# Substitutions in a nanobody against a bacterial HTH crp-type protein

The nanobody covered a surface of helices, strands and loops on its target, a bacterial HTH crp-type domain-containing protein. Tyrosines lay there among acidic, basic and other polar side chains.

Target sequence: MFNLEYFANDNYKVLKFLYDNQIQVKDEYYIVLSQQEIADMVQFSKLKTNGIMQELREKGFIANYENKRRKYVITDIGYKVIELMSKIR

Starting nanobody: EVQLVESGGGVVQPGGSLRLSCAASGFTFRPATMYWYRQAAGIERELIASILYDGRANYVDSVKGRFTISRDNSENTMYLQMNSLRAEDTGLYYCAAKTITAYGSTTYWGQGTLVTVSS

Predicted structure:
Amino acid sequence: MFNLEYFANDNYKVLKFLYDNQIQVKDEYYIVLSQQEIADMVQFSKLKTNGIMQELREKGFIANYENKRRKYVITDIGYKVIELMSKIR
Amino acid sequence: EVQLVESGGGVVQPGGSLRLSCAASGFTFRPATMYWYRQAAGIERELIASILYDGRANYVDSVKGRFTISRDNSENTMYLQMNSLRAEDTGLYYCAAKTITAYGSTTYWGQGTLVTVSS
Repeated sequence: MFNLEYFANDNYKVLKFLYDNQIQVKDEYYIVLSQQEIADMVQFSKLKTNGIMQELREKGFIANYENKRRKYVITDIGYKVIELMSKIR
Repeated sequence: EVQLVESGGGVVQPGGSLRLSCAASGFTFRPATMYWYRQAAGIERELIASILYDGRANYVDSVKGRFTISRDNSENTMYLQMNSLRAEDTGLYYCAAKTITAYGSTTYWGQGTLVTVSS
């Protein structure tokens, strides 16, 4: 359950960046980047990036892998957003 | 109830080709990452290929250039095209799907389809 307008701008940029920077280790895809590294790469402030990342987690589009700070996974709902937004863009 | 049903296995000579299919039901297929595994007699099941929702794929080195994983999200089906088959490709081939929520992940397995490569 999600509002596509939430993803029209910067929030989608962060989510899509995470998708594009996943790595695969065995049967798992995850992101191993700090929030500062993410901020630098999407060219946002750390504060803005941390806020977006927190909201993406709270809304259930991403989660921490095994409760580790620097490891993130994209949930099935996060993938659905990426797919739907790719059809609009 | 989740079901993954593999088909397309059989007996083939070295150098031959087979195309495996995995029909999926009982879960939301489109966002799920899909996998092919194989298991030879007496050894652990090994991952051989994976595919994301948009078709981005990864392969283990032993099958790169010979196998192609693909998916048809409108038919809830994943495929494995196997070319240039070798005796060491003999085994039981499993389809798997991973679903991920904020609370964890679950992997679902098919029952497997047998591939035998022999002269």

Numbering is sequential along each chain and follows no antibody scheme. The target's helices presented Y19, D76, Y79, K80 and E83, its strands Q24, E28 and Y29, and its loops D27, G60 and T75. All structures and changes in binding described here were predicted by computation, and none was measured. Each trial made substitutions in the template, the best design so far, and was compared with it.

1. R30S and R56K together raised predicted affinity sharply. In CDR1, R30 had formed a salt bridge with target E83 but sat near the like charge of target K87, whereas serine hydrogen-bonded to target K80 and E83. In CDR2, R56 had rested against target Y19 and paired with target D20, whereas lysine only grazed Y19. Relief of charge repulsion may have outweighed the lost salt bridges, though neither substitution was tested alone. Both were carried into the new template.

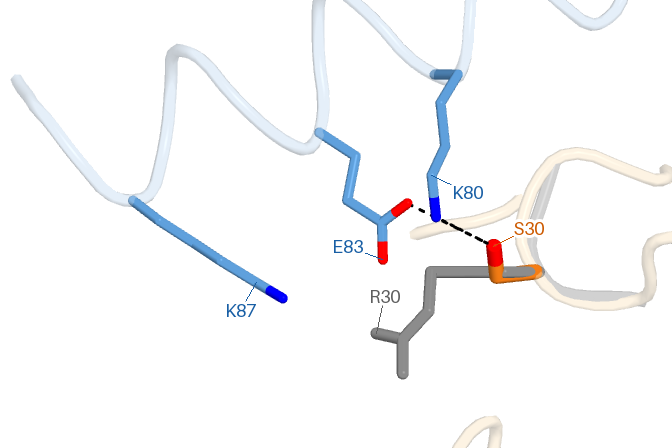
R30S is shown with the old side chain in gray, the new one in orange, and target K80, E83 and K87 in blue. The close-ups each come from a single predicted structure, whose polar contacts are dashed; the discussion ignores those that don't recur across predictions.

2. With S30F and K98R, predicted affinity held about level. Phenylalanine replaced the serine's hydrogen bonds to target K80 and E83 with packing against the same residues. In CDR3, arginine kept the lysine's salt bridges to target D27 and E28 and its hydrogen bond to the D27 backbone. Elsewhere, binder P31 gained contact with target K80, and binder Y53 lost contact with target I82. These exchanges may have balanced out, and the template was kept.

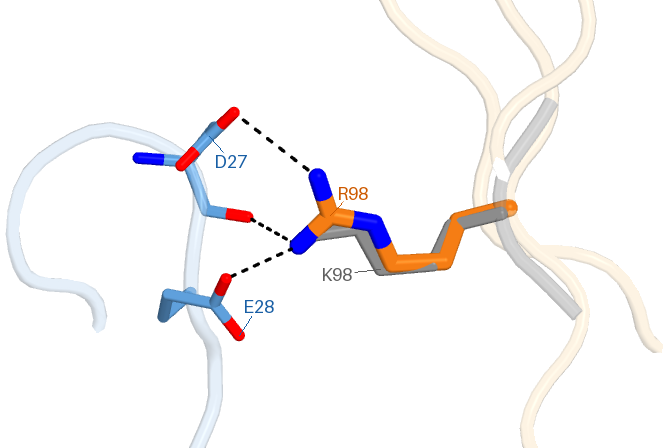
K98R is shown beside target D27 and E28.

3. N58D and T101V brought a steep fall in predicted affinity. In the template, N58 of CDR2 hydrogen-bonded to target Q24 and Y29, while T101 of CDR3 only brushed target A63 and T75. The variant could not be placed reliably, so its contacts were unknown. Aspartate adds a charge and lacks asparagine's hydrogen-bond donor, a plausible but unproven cause. Neither substitution was retained.

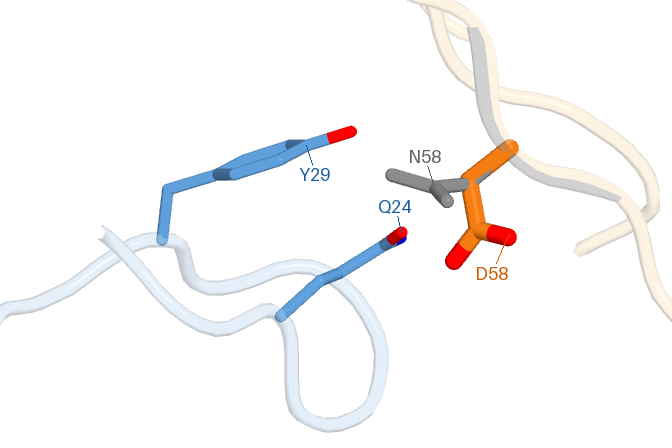
N58D is shown near target Q24 and Y29, with the variant laid onto the template's pose.

4. After S30E and D54T, predicted affinity fell far below that of the template, which stayed in place. Binder S30 had hydrogen-bonded to target K80 and E83, and D54 in CDR2 had lain against target Y19 and hydrogen-bonded to it. No dependable structure emerged for the variant complex. Glutamate may have been unwelcome near the acidic E83, and threonine may have suited Y19 less well.

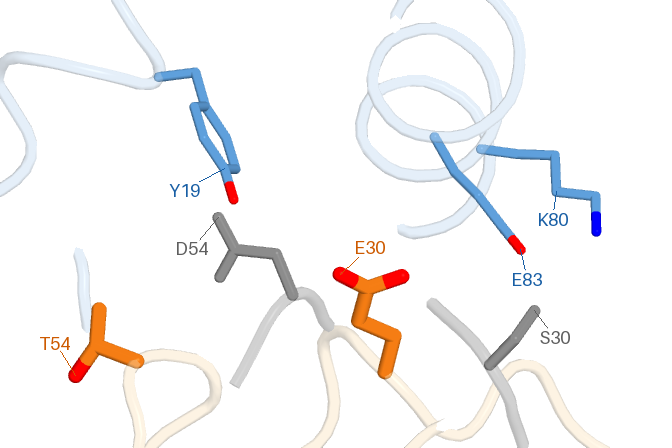
S30E and D54T are shown with target Y19, K80 and E83.

5. Pairing S30R with A102P lowered predicted affinity. Arginine regained its salt bridge to target E83, along with its proximity to the positive target K87. In CDR3, alanine had skimmed target G60, A63 and T75, and proline settled more fully against G60 and T75. The result fitted the repulsion proposed in trial 1, although proline's constraint on the backbone could also have contributed. The template was unchanged.

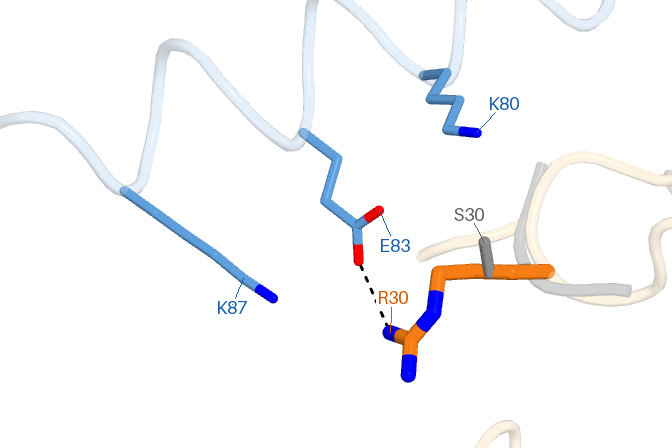
S30R is shown beside target K80, E83 and K87.

6. P31N and Y53R cut predicted affinity heavily. In CDR2, Y53 had nestled among target Y19, Y79, I82 and E83; arginine instead lay against target Y29 and hydrogen-bonded to Y79. Binder position 31 moved from target D76 to Y79 as the whole nanobody shifted. Binder T28 gained hydrogen bonds to D76, but binder S30, T33 and Y35 lost interactions with target K80, Y29 and the D27 backbone, respectively. The aromatic ring, the rigid proline or both probably helped hold the original arrangement, and the template kept them.

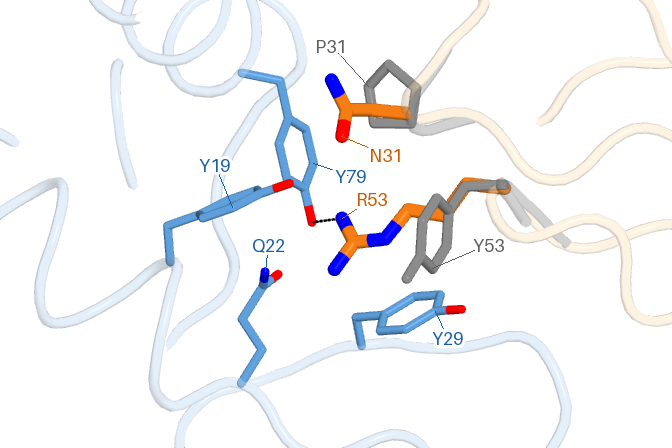
Y53R and P31N are shown with target Y19, Q22, Y29 and Y79, with the old binder laid onto the new pose.

7. When Y53R was combined with K98R, predicted affinity fell sharply. The template's ring at 53 had met target Y19, Y79, I82 and E83, and its K98 had paired with target D27 and E28, but the variant's position was too uncertain to assign contacts. Because K98R had been tolerated in trial 2, suspicion rested mainly on putting a flexible, charged side chain in place of the ring. The variant was set aside.

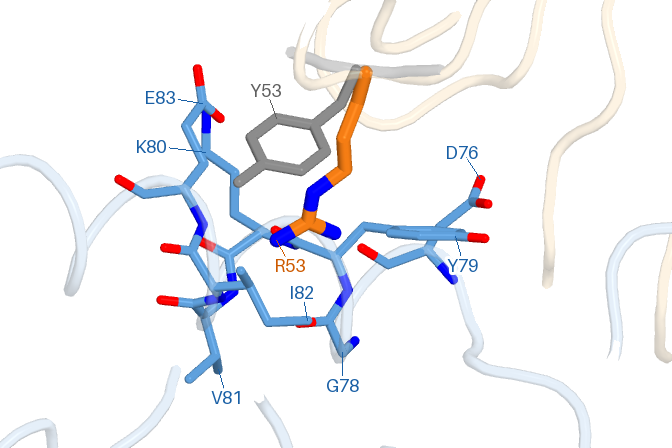
Y53R is shown near target Y79, I82, E83 and their neighbors, with the variant laid onto the template's pose.

8. D54E with I100L produced a large fall in predicted affinity. Binder D54 had hydrogen-bonded to target Y19, while I100 in CDR3 had leaned on target T75 and hydrogen-bonded through its backbone to target D76. Both substitutions preserved chemical class but altered shape, lengthening the acid and moving the hydrophobic branch point. Without a trustworthy model of the complex, the contacts could not explain the loss. The template stood.

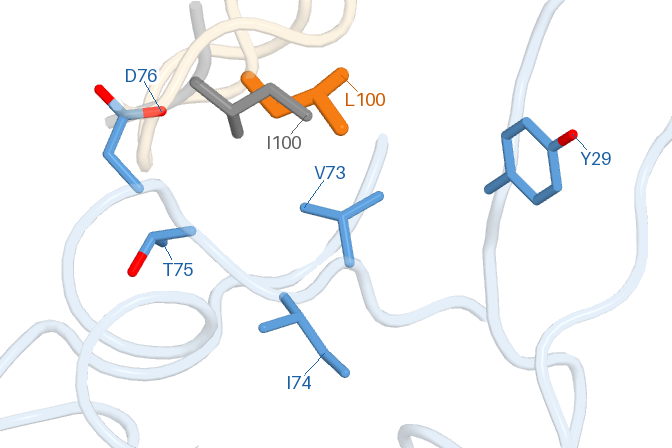
I100L is shown with target Y29, V73, I74, T75 and D76.

9. With Y53F and A102V, predicted affinity rose. Phenylalanine kept the tyrosine's contacts with target Y19, Y79, I82 and E83, suggesting that this patch needed the ring and could do without the hydroxyl. Valine sat against target G60, which alanine had scarcely reached. Either a less polar ring or a snugger CDR3 could have supplied the gain. This variant became the template.

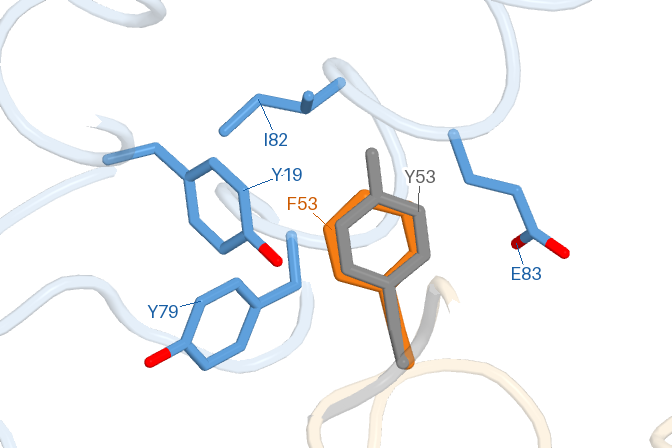
Y53F is shown among target Y19, Y79, I82 and E83.

10. F53Y and K56R, both returns to starting residues, made predicted affinity fall. Tyrosine still met target Y19, I82 and E83 but lacked phenylalanine's contact with target Y79. Arginine, like lysine, made only glancing contact with target Y19 and D20. The clearer structural change was thus at binder position 53, although a cost from arginine would also fit trial 1. The template retained F53 and K56.

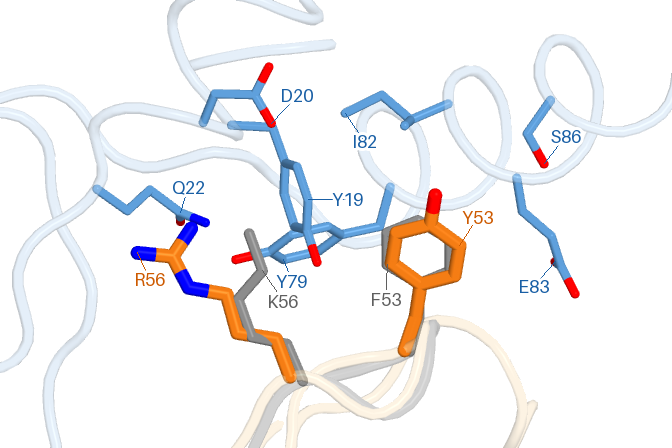
F53Y and K56R are shown with target residues including Y19, D20, Y79, I82 and E83.

11. Under S50A and D54E, predicted affinity fell. Alanine at 50 in CDR2 stayed against target Y29 but, having no hydroxyl, lost the serine's hydrogen bonds to target Q24 and Y29. Glutamate preserved both the packing and the hydrogen bond that aspartate made with target Y19. The missing hydroxyl offered the more visible explanation, but D54E had also been present in the fall of trial 8. Neither was carried forward.

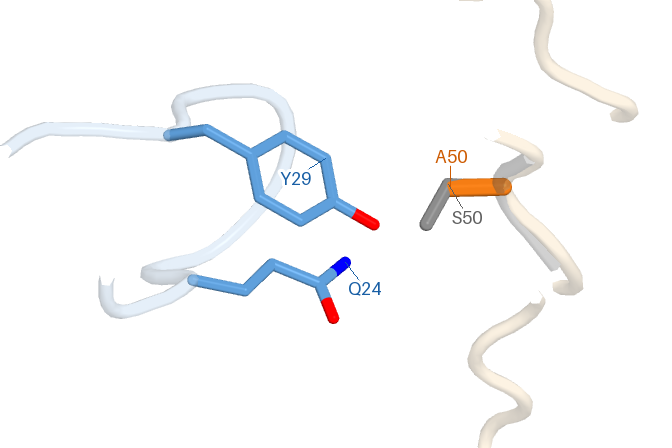
S50A is shown beside target Q24 and Y29.

12. T33I and I100T gave a rise in predicted affinity. In CDR1, threonine had touched target Y29, and the larger, nonpolar isoleucine spanned both Y29 and target Y79. At binder position 100, threonine kept the contact with target T75 and the backbone hydrogen bonds to target D76. Binder K98 lost its salt bridge to target D27. Added packing against the tyrosines may have more than compensated, though the substitutions were not separated. Both entered the template.

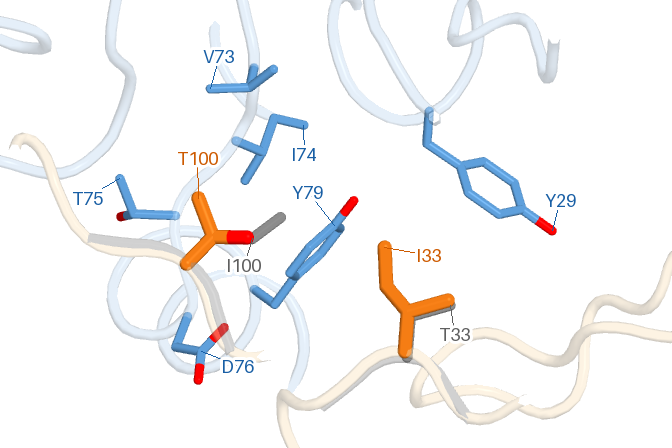
I100T and T33I are shown with target Y29, V73, I74, T75, D76 and Y79.

13. D54L and V102P sent predicted affinity steeply down. Leucine remained against target Y19 but could not make the aspartate's hydrogen bond. Proline kept the valine's contact with target G60 and added target T75. As in trial 5, broader contact by proline accompanied a loss, so a constrained CDR3, the missing hydrogen bond or both may have been responsible. The template was left as it was.

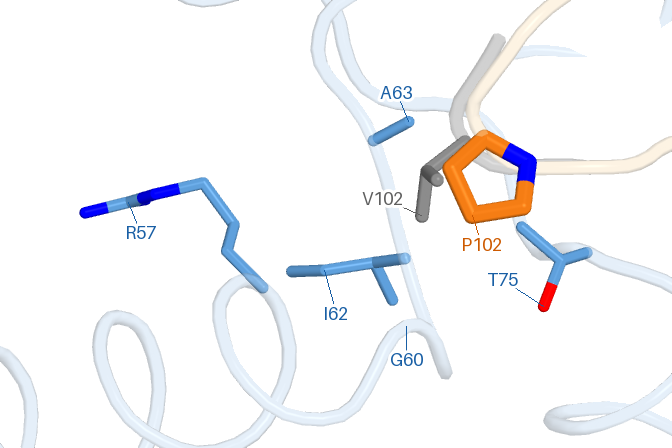
V102P is shown near target R57, G60, I62, A63 and T75.

14. Following L52W and T100N, predicted affinity fell by a wide margin. In CDR2, L52 had lain against target Y19 and Y29, while binder T100 had engaged target T75 and D76. No convincing placement was found for the variant. Tryptophan may have been too bulky beside the tyrosines, and asparagine, like leucine in trial 8, lacked the branching next to the backbone shared by isoleucine and threonine. Both substitutions were dropped.

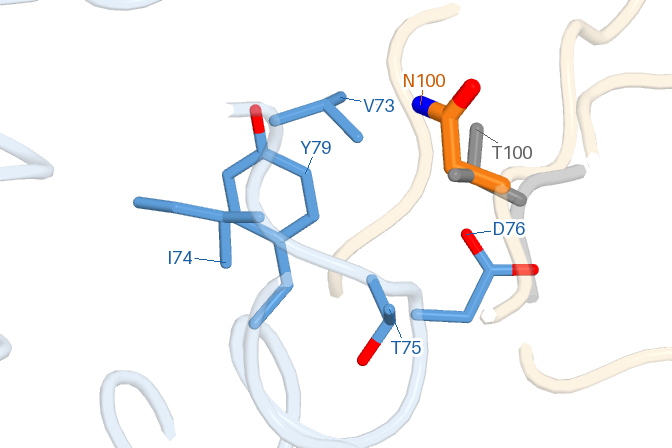
T100N is shown with target V73, I74, T75, D76 and Y79.

15. S30W and V102Y lowered predicted affinity greatly. Tryptophan gave up the serine's hydrogen bonds and spread over target Y79, K80 and E83, while tyrosine reached target A63 as well as G60. The contacts alone did not account for so large a fall, since phenylalanine at binder position 30 had shed the same bonds in trial 2. One or both of the new rings may have been hard to accommodate. The template did not change.

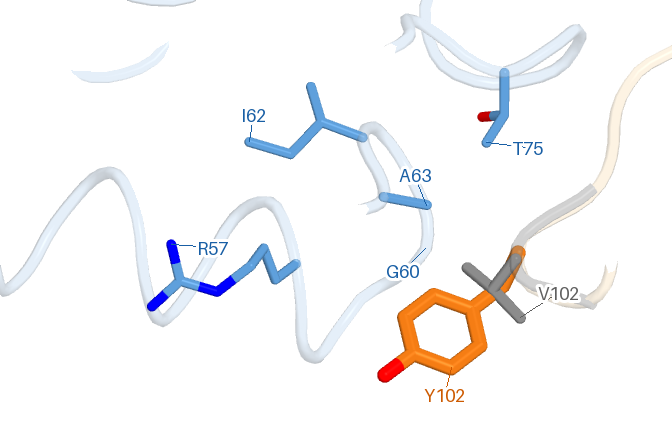
V102Y is shown near target R57, G60, I62, A63 and T75.

16. S30E and D54T, now made in the updated template, caused a sharp fall in predicted affinity. In place of the neutral serine's hydrogen bonds, glutamate formed a salt bridge with target K80 but also pressed against the like-charged target E83. Threonine kept the aspartate's packing and hydrogen bond with target Y19. Repulsion from E83 was a reasonable inference, as in trial 4, though losing the aspartate could also have mattered. The template was kept.

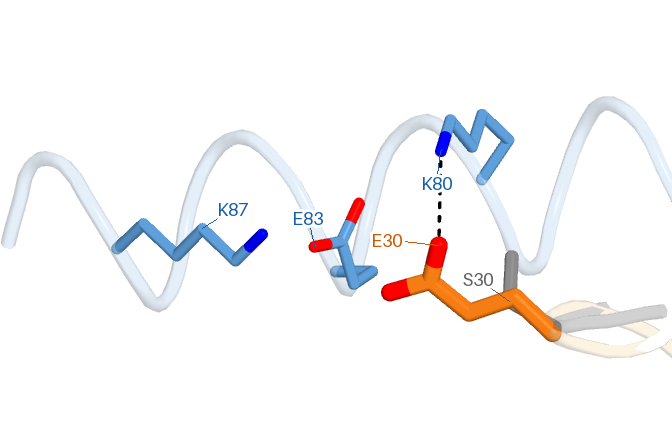
S30E is shown beside target K80, E83 and K87.

The best design overall came from trial 12. It carried R30S, T33I, Y53F, R56K, I100T and A102V, and its predicted affinity was far above that of the start, with a confidently modelled interface.

Final nanobody: EVQLVESGGGVVQPGGSLRLSCAASGFTFSPAIMYWYRQAAGIERELIASILFDGKANYVDSVKGRFTISRDNSENTMYLQMNSLRAEDTGLYYCAAKTTTVYGSTTYWGQGTLVTVSS

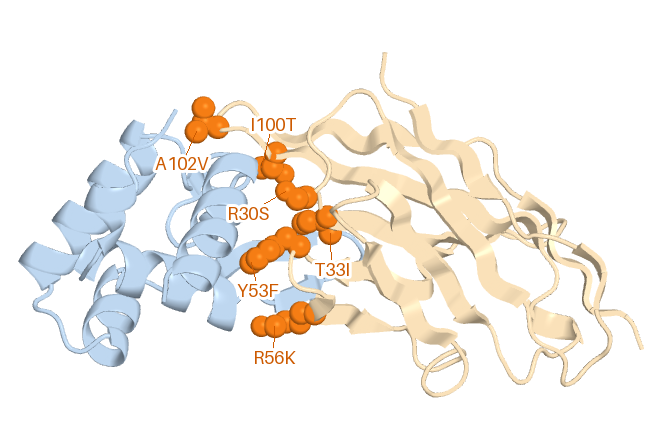
The whole final complex is shown with the target in pale blue, the binder in pale orange and the side chains that differ from the start as orange spheres.

Against this target, the predictions favored nonpolar side chains on the tyrosines: binder I33 against target Y29 and Y79, binder L52 against target Y19 and Y29, and binder F53 among target Y19, Y79, I82 and E83. Around these they favored hydrogen-bonding groups, with binder S50 and N58 facing target Q24 and Y29, binder D54 facing target Y19, and a small, neutral binder S30 facing target K80 and E83. Binder Y35, Y37 and the positive K98 met the acidic target D27 and E28. Compact, branched residues suited CDR3, where T100 offered its backbone to target D76 and V102 covered target G60.

Because substitutions came in pairs, the cautions for individual binder positions remained inferences. The predictions disfavored variants with either charge at 30, arginine at 53, altered hydrogen-bonding groups at 50 or 58, any tested replacement of D54, leucine or asparagine at 100, proline or tyrosine at 102, or tryptophan at 30 or 52.